A nanobody against the response regulator DivK

The surface of DivK that this nanobody covered was a mix of helices and loops, where nonpolar side chains lay among charged and polar ones. DivK is a bacterial response regulator involved in polar differentiation. The structures were computed, and so was every judgment that a change strengthened, weakened or preserved binding; none was measured.

The target sequence was: MKKILIIEDNEKNLKLFSIITRSLGYEILTAENGAKGVAIAKKEFPRLVLILMDIQMPVMDGITALNMLKSDQRTAGIPVIALTSFAMAGDRKRLLAEGFTGYISKPIDKNQFLKSVKKTIKVSK

The starting nanobody was: QVQLQESGGGLVQSGGSLRLSCAASRNSFDFNVIGWYRQAPGNQRELVASIRSGGTTNYVDSVKGRFTISRDIAENTVYLQMNSLNPEDTAVYYCKGYEISRRGIQFYWGKGTQVTVSS

This is the structural model for those sequences.
Amino acid sequence: MKKILIIEDNEKNLKLFSIITRSLGYEILTAENGAKGVAIAKKEFPRLVLILMDIQMPVMDGITALNMLKSDQRTAGIPVIALTSFAMAGDRKRLLAEGFTGYISKPIDKNQFLKSVKKTIKVSK
Amino acid sequence: QVQLQESGGGLVQSGGSLRLSCAASRNSFDFNVIGWYRQAPGNQRELVASIRSGGTTNYVDSVKGRFTISRDIAENTVYLQMNSLNPEDTAVYYCKGYEISRRGIQFYWGKGTQVTVSS
Repeated sequence: MKKILIIEDNEKNLKLFSIITRSLGYEILTAENGAKGVAIAKKEFPRLVLILMDIQMPVMDGITALNMLKSDQRTAGIPVIALTSFAMAGDRKRLLAEGFTGYISKPIDKNQFLKSVKKTIKVSK
Repeated sequence: QVQLQESGGGLVQSGGSLRLSCAASRNSFDFNVIGWYRQAPGNQRELVASIRSGGTTNYVDSVKGRFTISRDIAENTVYLQMNSLNPEDTAVYYCKGYEISRRGIQFYWGKGTQVTVSS
């Protein structure tokens, strides 16, 4: 079964994103920080189709986590969508240049969130 | 404007050690993360190690146990101690700093220092 990993330190956001994303028919994996998220990705990579990742997190931030994932050929090809409160156009450009596949600003709009997730999975196939 | 300057690269025999330095024109403690990246010919630039402002370090698997990232706040400098070097560690090593704040995300790169490990 194909899986989506959500990496988010805020418990309420993690629950919200999980509920919304589960409607797409994937198994949902969750992690509370970048370090746990990278570990799960290395374990689950054959079936992991997408990572949704917050940028500001304790222990390991989303930028570091992204680069850890890219350093391992097993996980380097998994698309990663940044979840962030930083909505300025310059922030988006810098995140995409870093290697994020996409960008979703918080607070999320359910319909736009699902549209972005579906688009990213479809293009990555 | 923030500038990062790497030094300490060079030629070393397999099994040897080098210590890289990354000096910042601004207090390196103010960066959320400072990291070392490397790029071998024909390859993408890849993370090697990082250190957060709070001191937490992260390493990619290929360097764990051999490399140590550290910082000297007073000298405004981040170090990469590289031990048990092998030819696969040959690359240009870059220092990268970034800030993640409510004003946005800013990245700063050094110009790089060459490390060559001979067999």

Residues are numbered sequentially along each chain, not by an antibody scheme. At the start, the binder's CDR3 loop reached across the target's Gln56, Asp61, Ile63, Phe86 and the helix bearing Asp91 to Glu98. CDR2 lay by the target's Val59, Met60 and Thr64, and the framework met its Lys42, Asn67 and Met68. Each round altered the parent sequence, meaning the best design so far, and was compared with it.

Round 1 made two changes, Tyr59Ile/Ile100Leu, and the variant's predicted grip on the target tightened. Binder position 59, in CDR2, only grazed the target's Met68 before and after. In CDR3, Ile100 had rested on the target's Gln56 and Phe86; leucine kept both, reached Ile55 and Asp61, and made a backbone hydrogen bond to Gln56. The binder's Ile105 also gained contact with the target's Asp91. Leucine's more distant branch point may have fitted better, but neither change was tested alone. Both were carried forward.

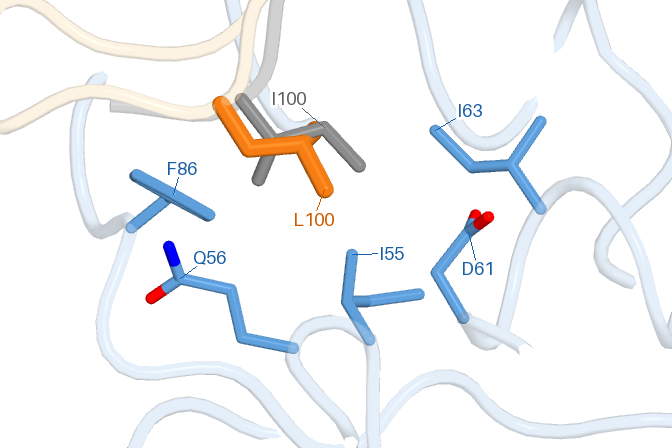
Ile100Leu beside the target's Ile55, Gln56, Asp61, Ile63 and Phe86, with the old side chain gray, the new one orange and target residues blue. Throughout, dashed lines are the polar contacts of just the one model drawn; some don't hold up in repeat predictions, and the text doesn't count them.

In round 2, the Phe107Tyr form was predicted to grip the target less tightly. This CDR3 ring lay against the target's Ile63, Arg94 and Glu98, and tyrosine kept those contacts while adding a hydrogen bond to Glu98. A hydroxyl gives up water on entering an interface, and the new bond may not have repaid that cost. Phe107 stayed.

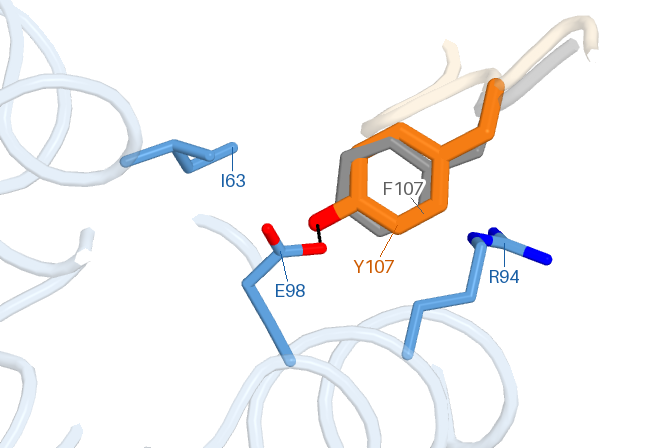
Phe107Tyr with the target's Ile63, Arg94 and Glu98.

Carrying Asn58Phe in round 3, the binder improved on the parent sequence in predicted binding. In CDR2, asparagine had touched the target's Met60 and Thr64, whereas phenylalanine lay on Val59 and Met60. A broad nonpolar ring probably suited these greasy side chains better than a small amide did. The change joined the parent sequence.

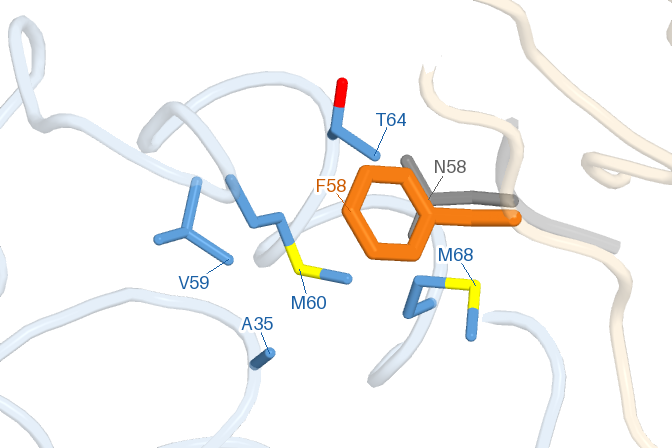
Asn58Phe among the target's Ala35, Val59, Met60, Thr64 and Met68.

Round 4 set Ile105Thr against the parent sequence, and its computed binding was far weaker. The CDR3 isoleucine had nestled against the target's Phe86, Asp91 and Leu95. Threonine kept the backbone hydrogen bonds to Asp91 and Arg94 and added another bond to Asp91, but lost the packing. Nonpolar contact seemed to be worth much more here than the extra bond, and Ile105 was retained.

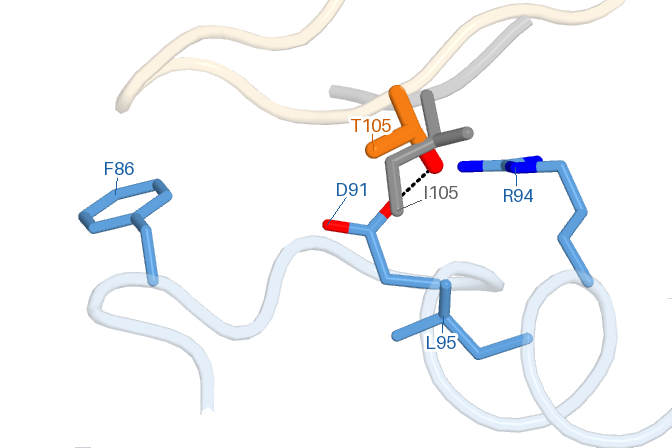
Ile105Thr with the target's Phe86, Asp91, Arg94 and Leu95.

After Leu100Ala in round 5, the predicted affinity was much lower. Leucine had pressed on the target's Ile55, Gln56 and Asp61, while alanine touched only Phe86. The binder's Leu47 also lost the target's Met68, and its Tyr98 lost hydrogen bonding to Thr64. A lone methyl group probably left space unfilled and unsettled other contacts. Leu100 stayed.

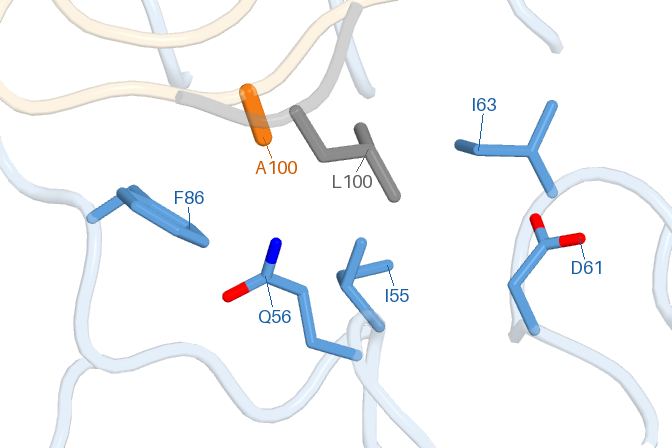
Leu100Ala with the target's Ile55, Gln56, Asp61, Ile63 and Phe86.

In round 6, the modelled grip of the Phe107Ile variant loosened sharply. Isoleucine kept contact with the target's Glu98 but lost Ile63 and Arg94, and the framework's Val60 left the target's Ser71. Being nonpolar was apparently not enough, as the site seemed to need the reach and flat face of a ring. The change was dropped.

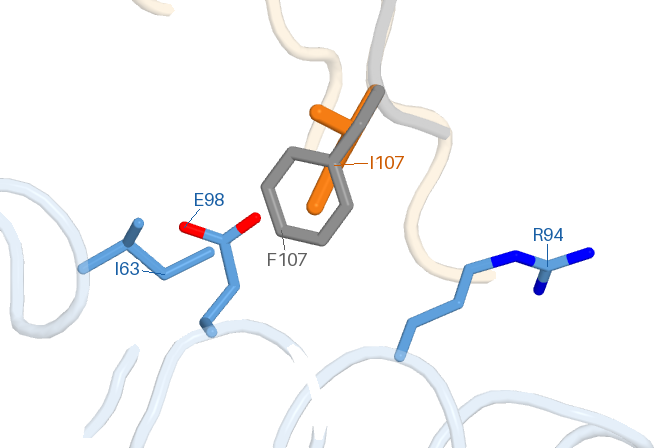
Phe107Ile with the target's Ile63, Arg94 and Glu98.

The Phe58Tyr form, in round 7, was expected to hold the target less tightly. Tyrosine still lay on the target's Val59 and Met60 and added a hydrogen bond to the Val59 backbone. Together with the earlier gain over asparagine, this suggested that the patch preferred a wholly nonpolar partner. Phe58 remained.

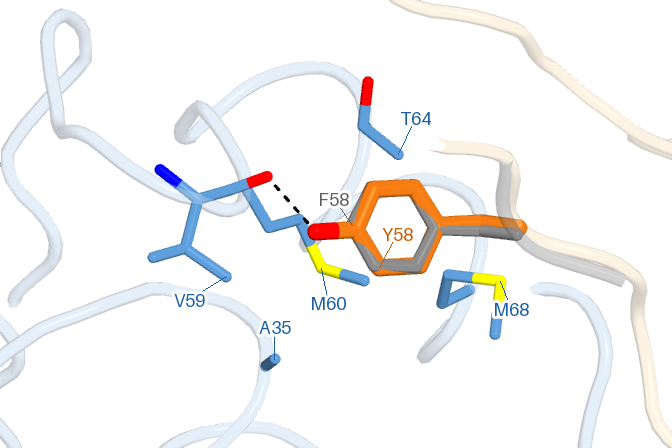
Phe58Tyr among the target's Ala35, Val59, Met60, Thr64 and Met68.

With Arg52Trp in round 8, the binder was severely impaired in predicted binding. The CDR2 arginine had leaned on the target's Val59, but the variant could not be placed reliably, so its contacts offered no explanation. A rigid, bulky ring may have fitted poorly where a flexible, charged chain had lain. Arg52 was kept.

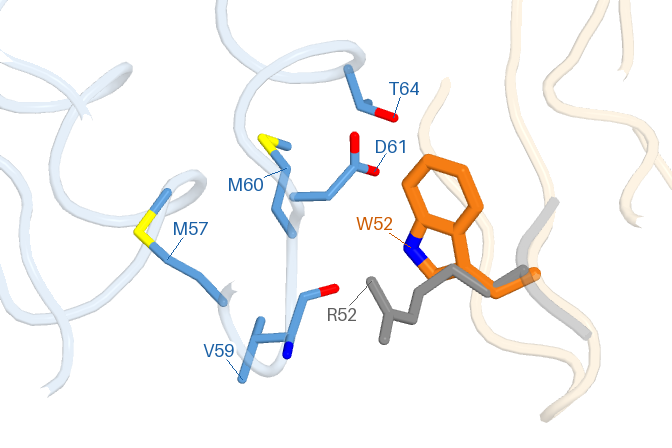
Arg52Trp, laid onto the earlier design's pose, near the target's Met57, Val59, Met60, Asp61 and Thr64.

Round 9 tried Phe107Tyr again, now on a parent sequence containing Phe58, and predicted binding was far weaker. Phenylalanine had contacted the target's Ile63, Arg94 and Glu98, but this time the tyrosine variant had no dependable binding arrangement. The direction agreed with round 2, though contacts could not account for the larger loss. The change was set aside.

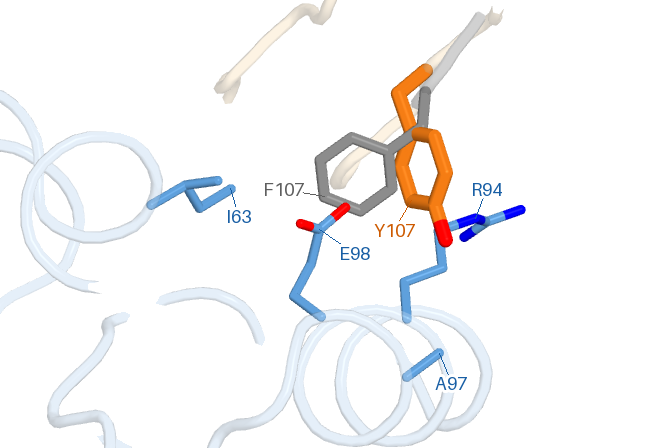
Phe107Tyr near the target's Ile63, Arg94, Ala97 and Glu98.

Following Arg52Asp in round 10, the computed affinity fell steeply. The short aspartate hardly reached the target's Val59, and the binder's own Asp61 lost its salt bridge to the target's Lys42. The change also put a negative charge near the target's Asp61. Since tryptophan had fared badly too, the position probably needed arginine's flexible reach, its positive charge or both. Arg52 stayed.

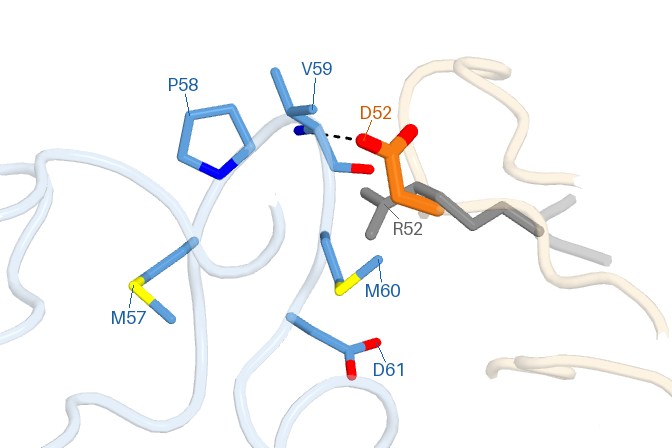
Arg52Asp near the target's Met57, Pro58, Val59, Met60 and Asp61.

In round 11, the predicted grip of the Gly104Ile variant tightened. Glycine, which has no side chain, had only skimmed the target's Phe86, Met88 and Asp91 from CDR3. Isoleucine settled against Met88, and the binder's Arg52 gained a salt bridge to the target's Asp61. Covering the nonpolar methionine was a plausible source of the gain. Ile104 entered the parent sequence.

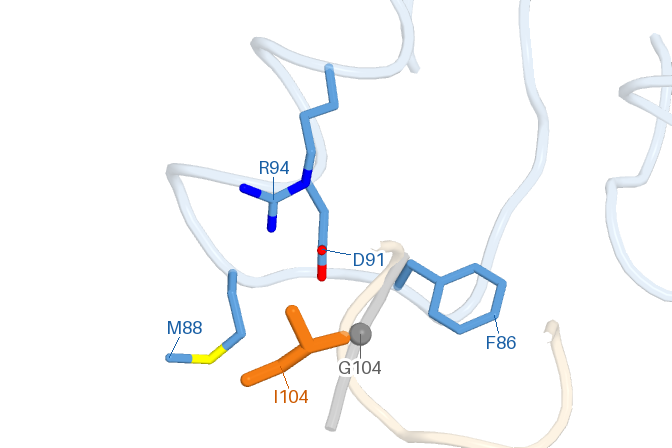
Gly104Ile with the target's Phe86, Met88, Asp91 and Arg94.

The Glu99Asp form of round 12 was predicted to grip about as tightly as the parent sequence. Neither acid made lasting contact with the target from this CDR3 position, which probably explained why shortening it mattered little. Nearby, the binder's Leu100 gained the target's Ile63 and Ile105 gained Asp91, while Phe107 lost Arg94. Glu99 was retained.

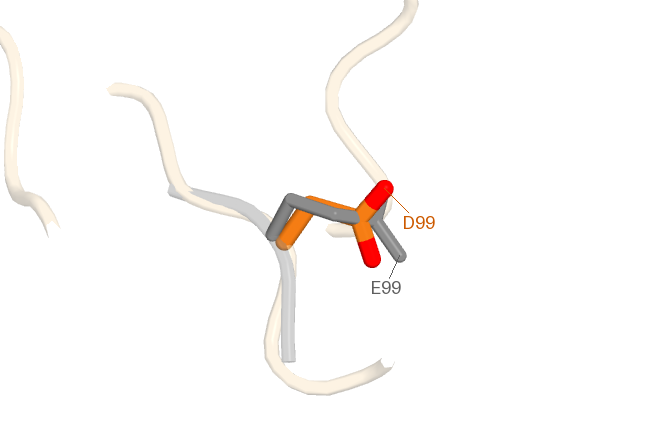
Glu99Asp, with no target residue close enough to be drawn.

Carrying Val33Leu/Phe107Tyr in round 13, the binder fell far below the parent sequence in modelled binding. Val33, in CDR1, had lightly brushed the target's Asp61 and Thr64, and Phe107 had lain on Ile63, Arg94 and Glu98. No trustworthy complex emerged for the variant. Tyr107 had already done poorly alone, so the effect of Leu33 could not be separated out. Neither was kept.

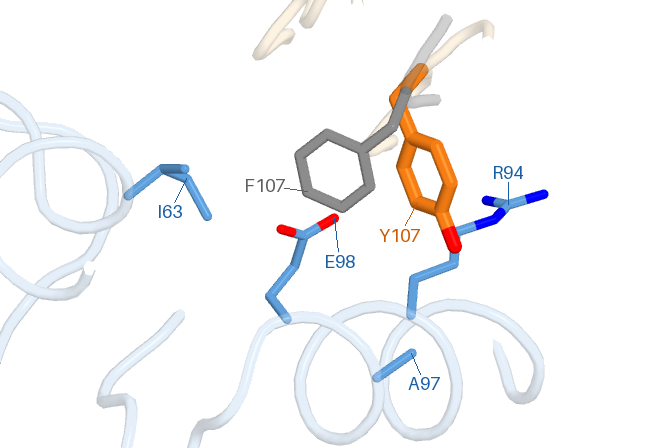
Phe107Tyr near the target's Ile63, Arg94, Ala97 and Glu98.

Round 14 compared Val33Ile with the parent sequence, and predicted binding was far weaker. Again the variant's position on the target was uncertain. Valine's faint contacts with the target's Asp61 and Thr64 did not explain so large an effect, though there may have been no room for an extra carbon. Val33 stayed.

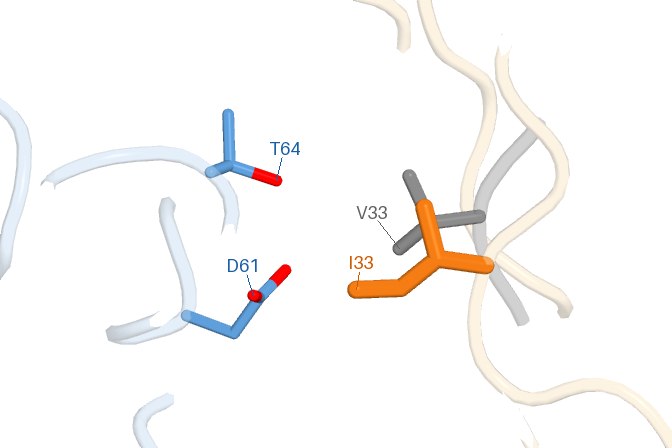
Val33Ile near the target's Asp61 and Thr64.

After Tyr98Phe in round 15, the expected affinity was much lower. This CDR3 tyrosine had hydrogen-bonded to the target's Asp61 and to both the side chain and backbone of Thr64. Phenylalanine kept the ring's contacts with Asp61 and Ile63 but lost those bonds. Unlike the hydroxyls tried at binder positions 58 and 107, this one appeared well enough partnered to repay its burial. Tyr98 remained.

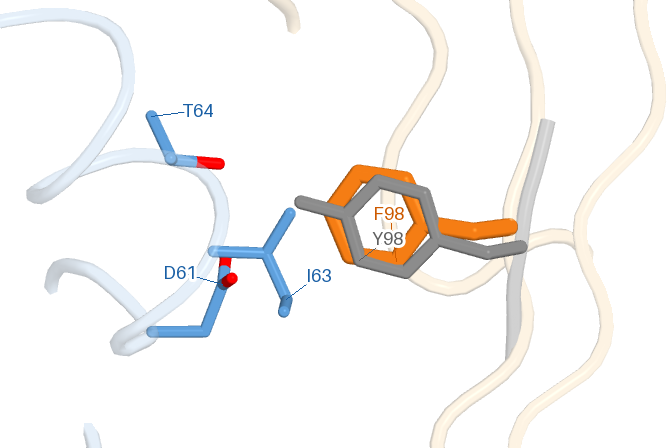
Tyr98Phe with the target's Asp61, Ile63 and Thr64.

In round 16, the computed grip of the Gln106Met variant neither tightened nor loosened appreciably. In CDR3, glutamine had just grazed the target's Arg94, and methionine lay more fully against it. Meanwhile the binder's Arg52 traded its salt bridge with the target's Asp61 for a hydrogen bond to the Val59 backbone. These shifts may have cancelled, or each may have mattered little. Gln106 was kept.

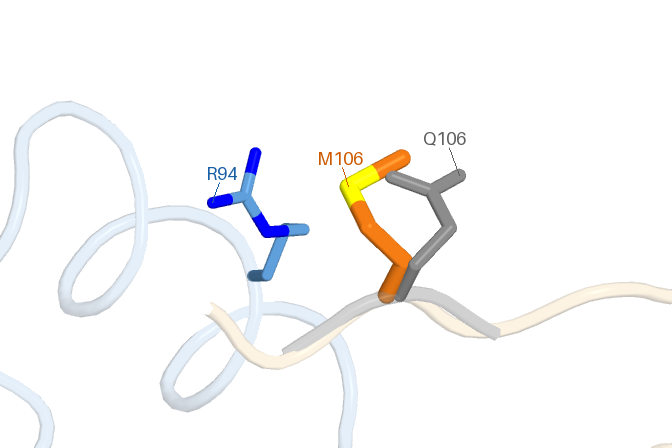
Gln106Met beside the target's Arg94.

The best design overall came from round 11 and carried Asn58Phe/Tyr59Ile/Ile100Leu/Gly104Ile. It was predicted to bind far better than the starting nanobody, with a confidently modelled interface.

Its sequence was: QVQLQESGGGLVQSGGSLRLSCAASRNSFDFNVIGWYRQAPGNQRELVASIRSGGTTFIVDSVKGRFTISRDIAENTVYLQMNSLNPEDTAVYYCKGYELSRRIIQFYWGKGTQVTVSS

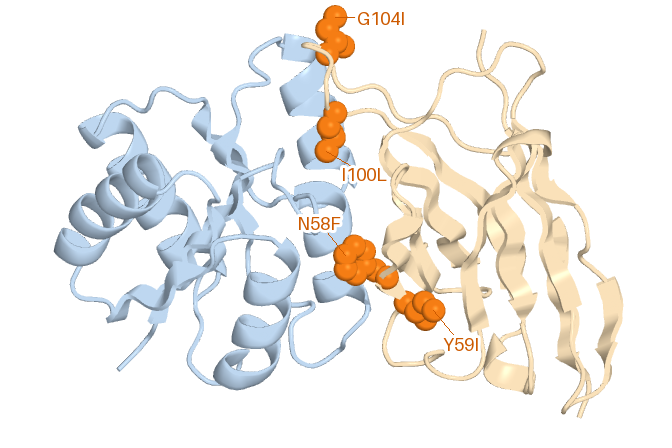
The whole final complex, with the target pale blue, the binder pale orange and side chains that differ from the start as orange spheres.

The predictions favored a binder that covered DivK's nonpolar patches with well-fitted nonpolar side chains. CDR3 carried much of the interface, with leucine at 100 against the target's Ile55 and Phe86, isoleucine at 104 on Met88, isoleucine at 105 on Phe86 and Leu95, and phenylalanine at 107 across Ile63, Arg94 and Glu98. In CDR2, phenylalanine at 58 suited the target's Val59 and Met60.

Among polar residues, the predictions favored the binder's Tyr98, bonded to the target's Asp61 and Thr64, and its Arg52, beside Val59 and Asp61. The binder's Tyr37 and Leu47 on the target's Asn67, and the salt bridges from its Asp61 and Lys96 to the target's Lys42 and Glu98, persisted but were never tested. Binder positions 99 and 106 tolerated the changes tried. The predictions argued against adding hydroxyls at binder positions 58 and 107, removing the one at 98, shrinking 100, 105 or 107, enlarging Val33, and putting a bulky ring or an acid at 52.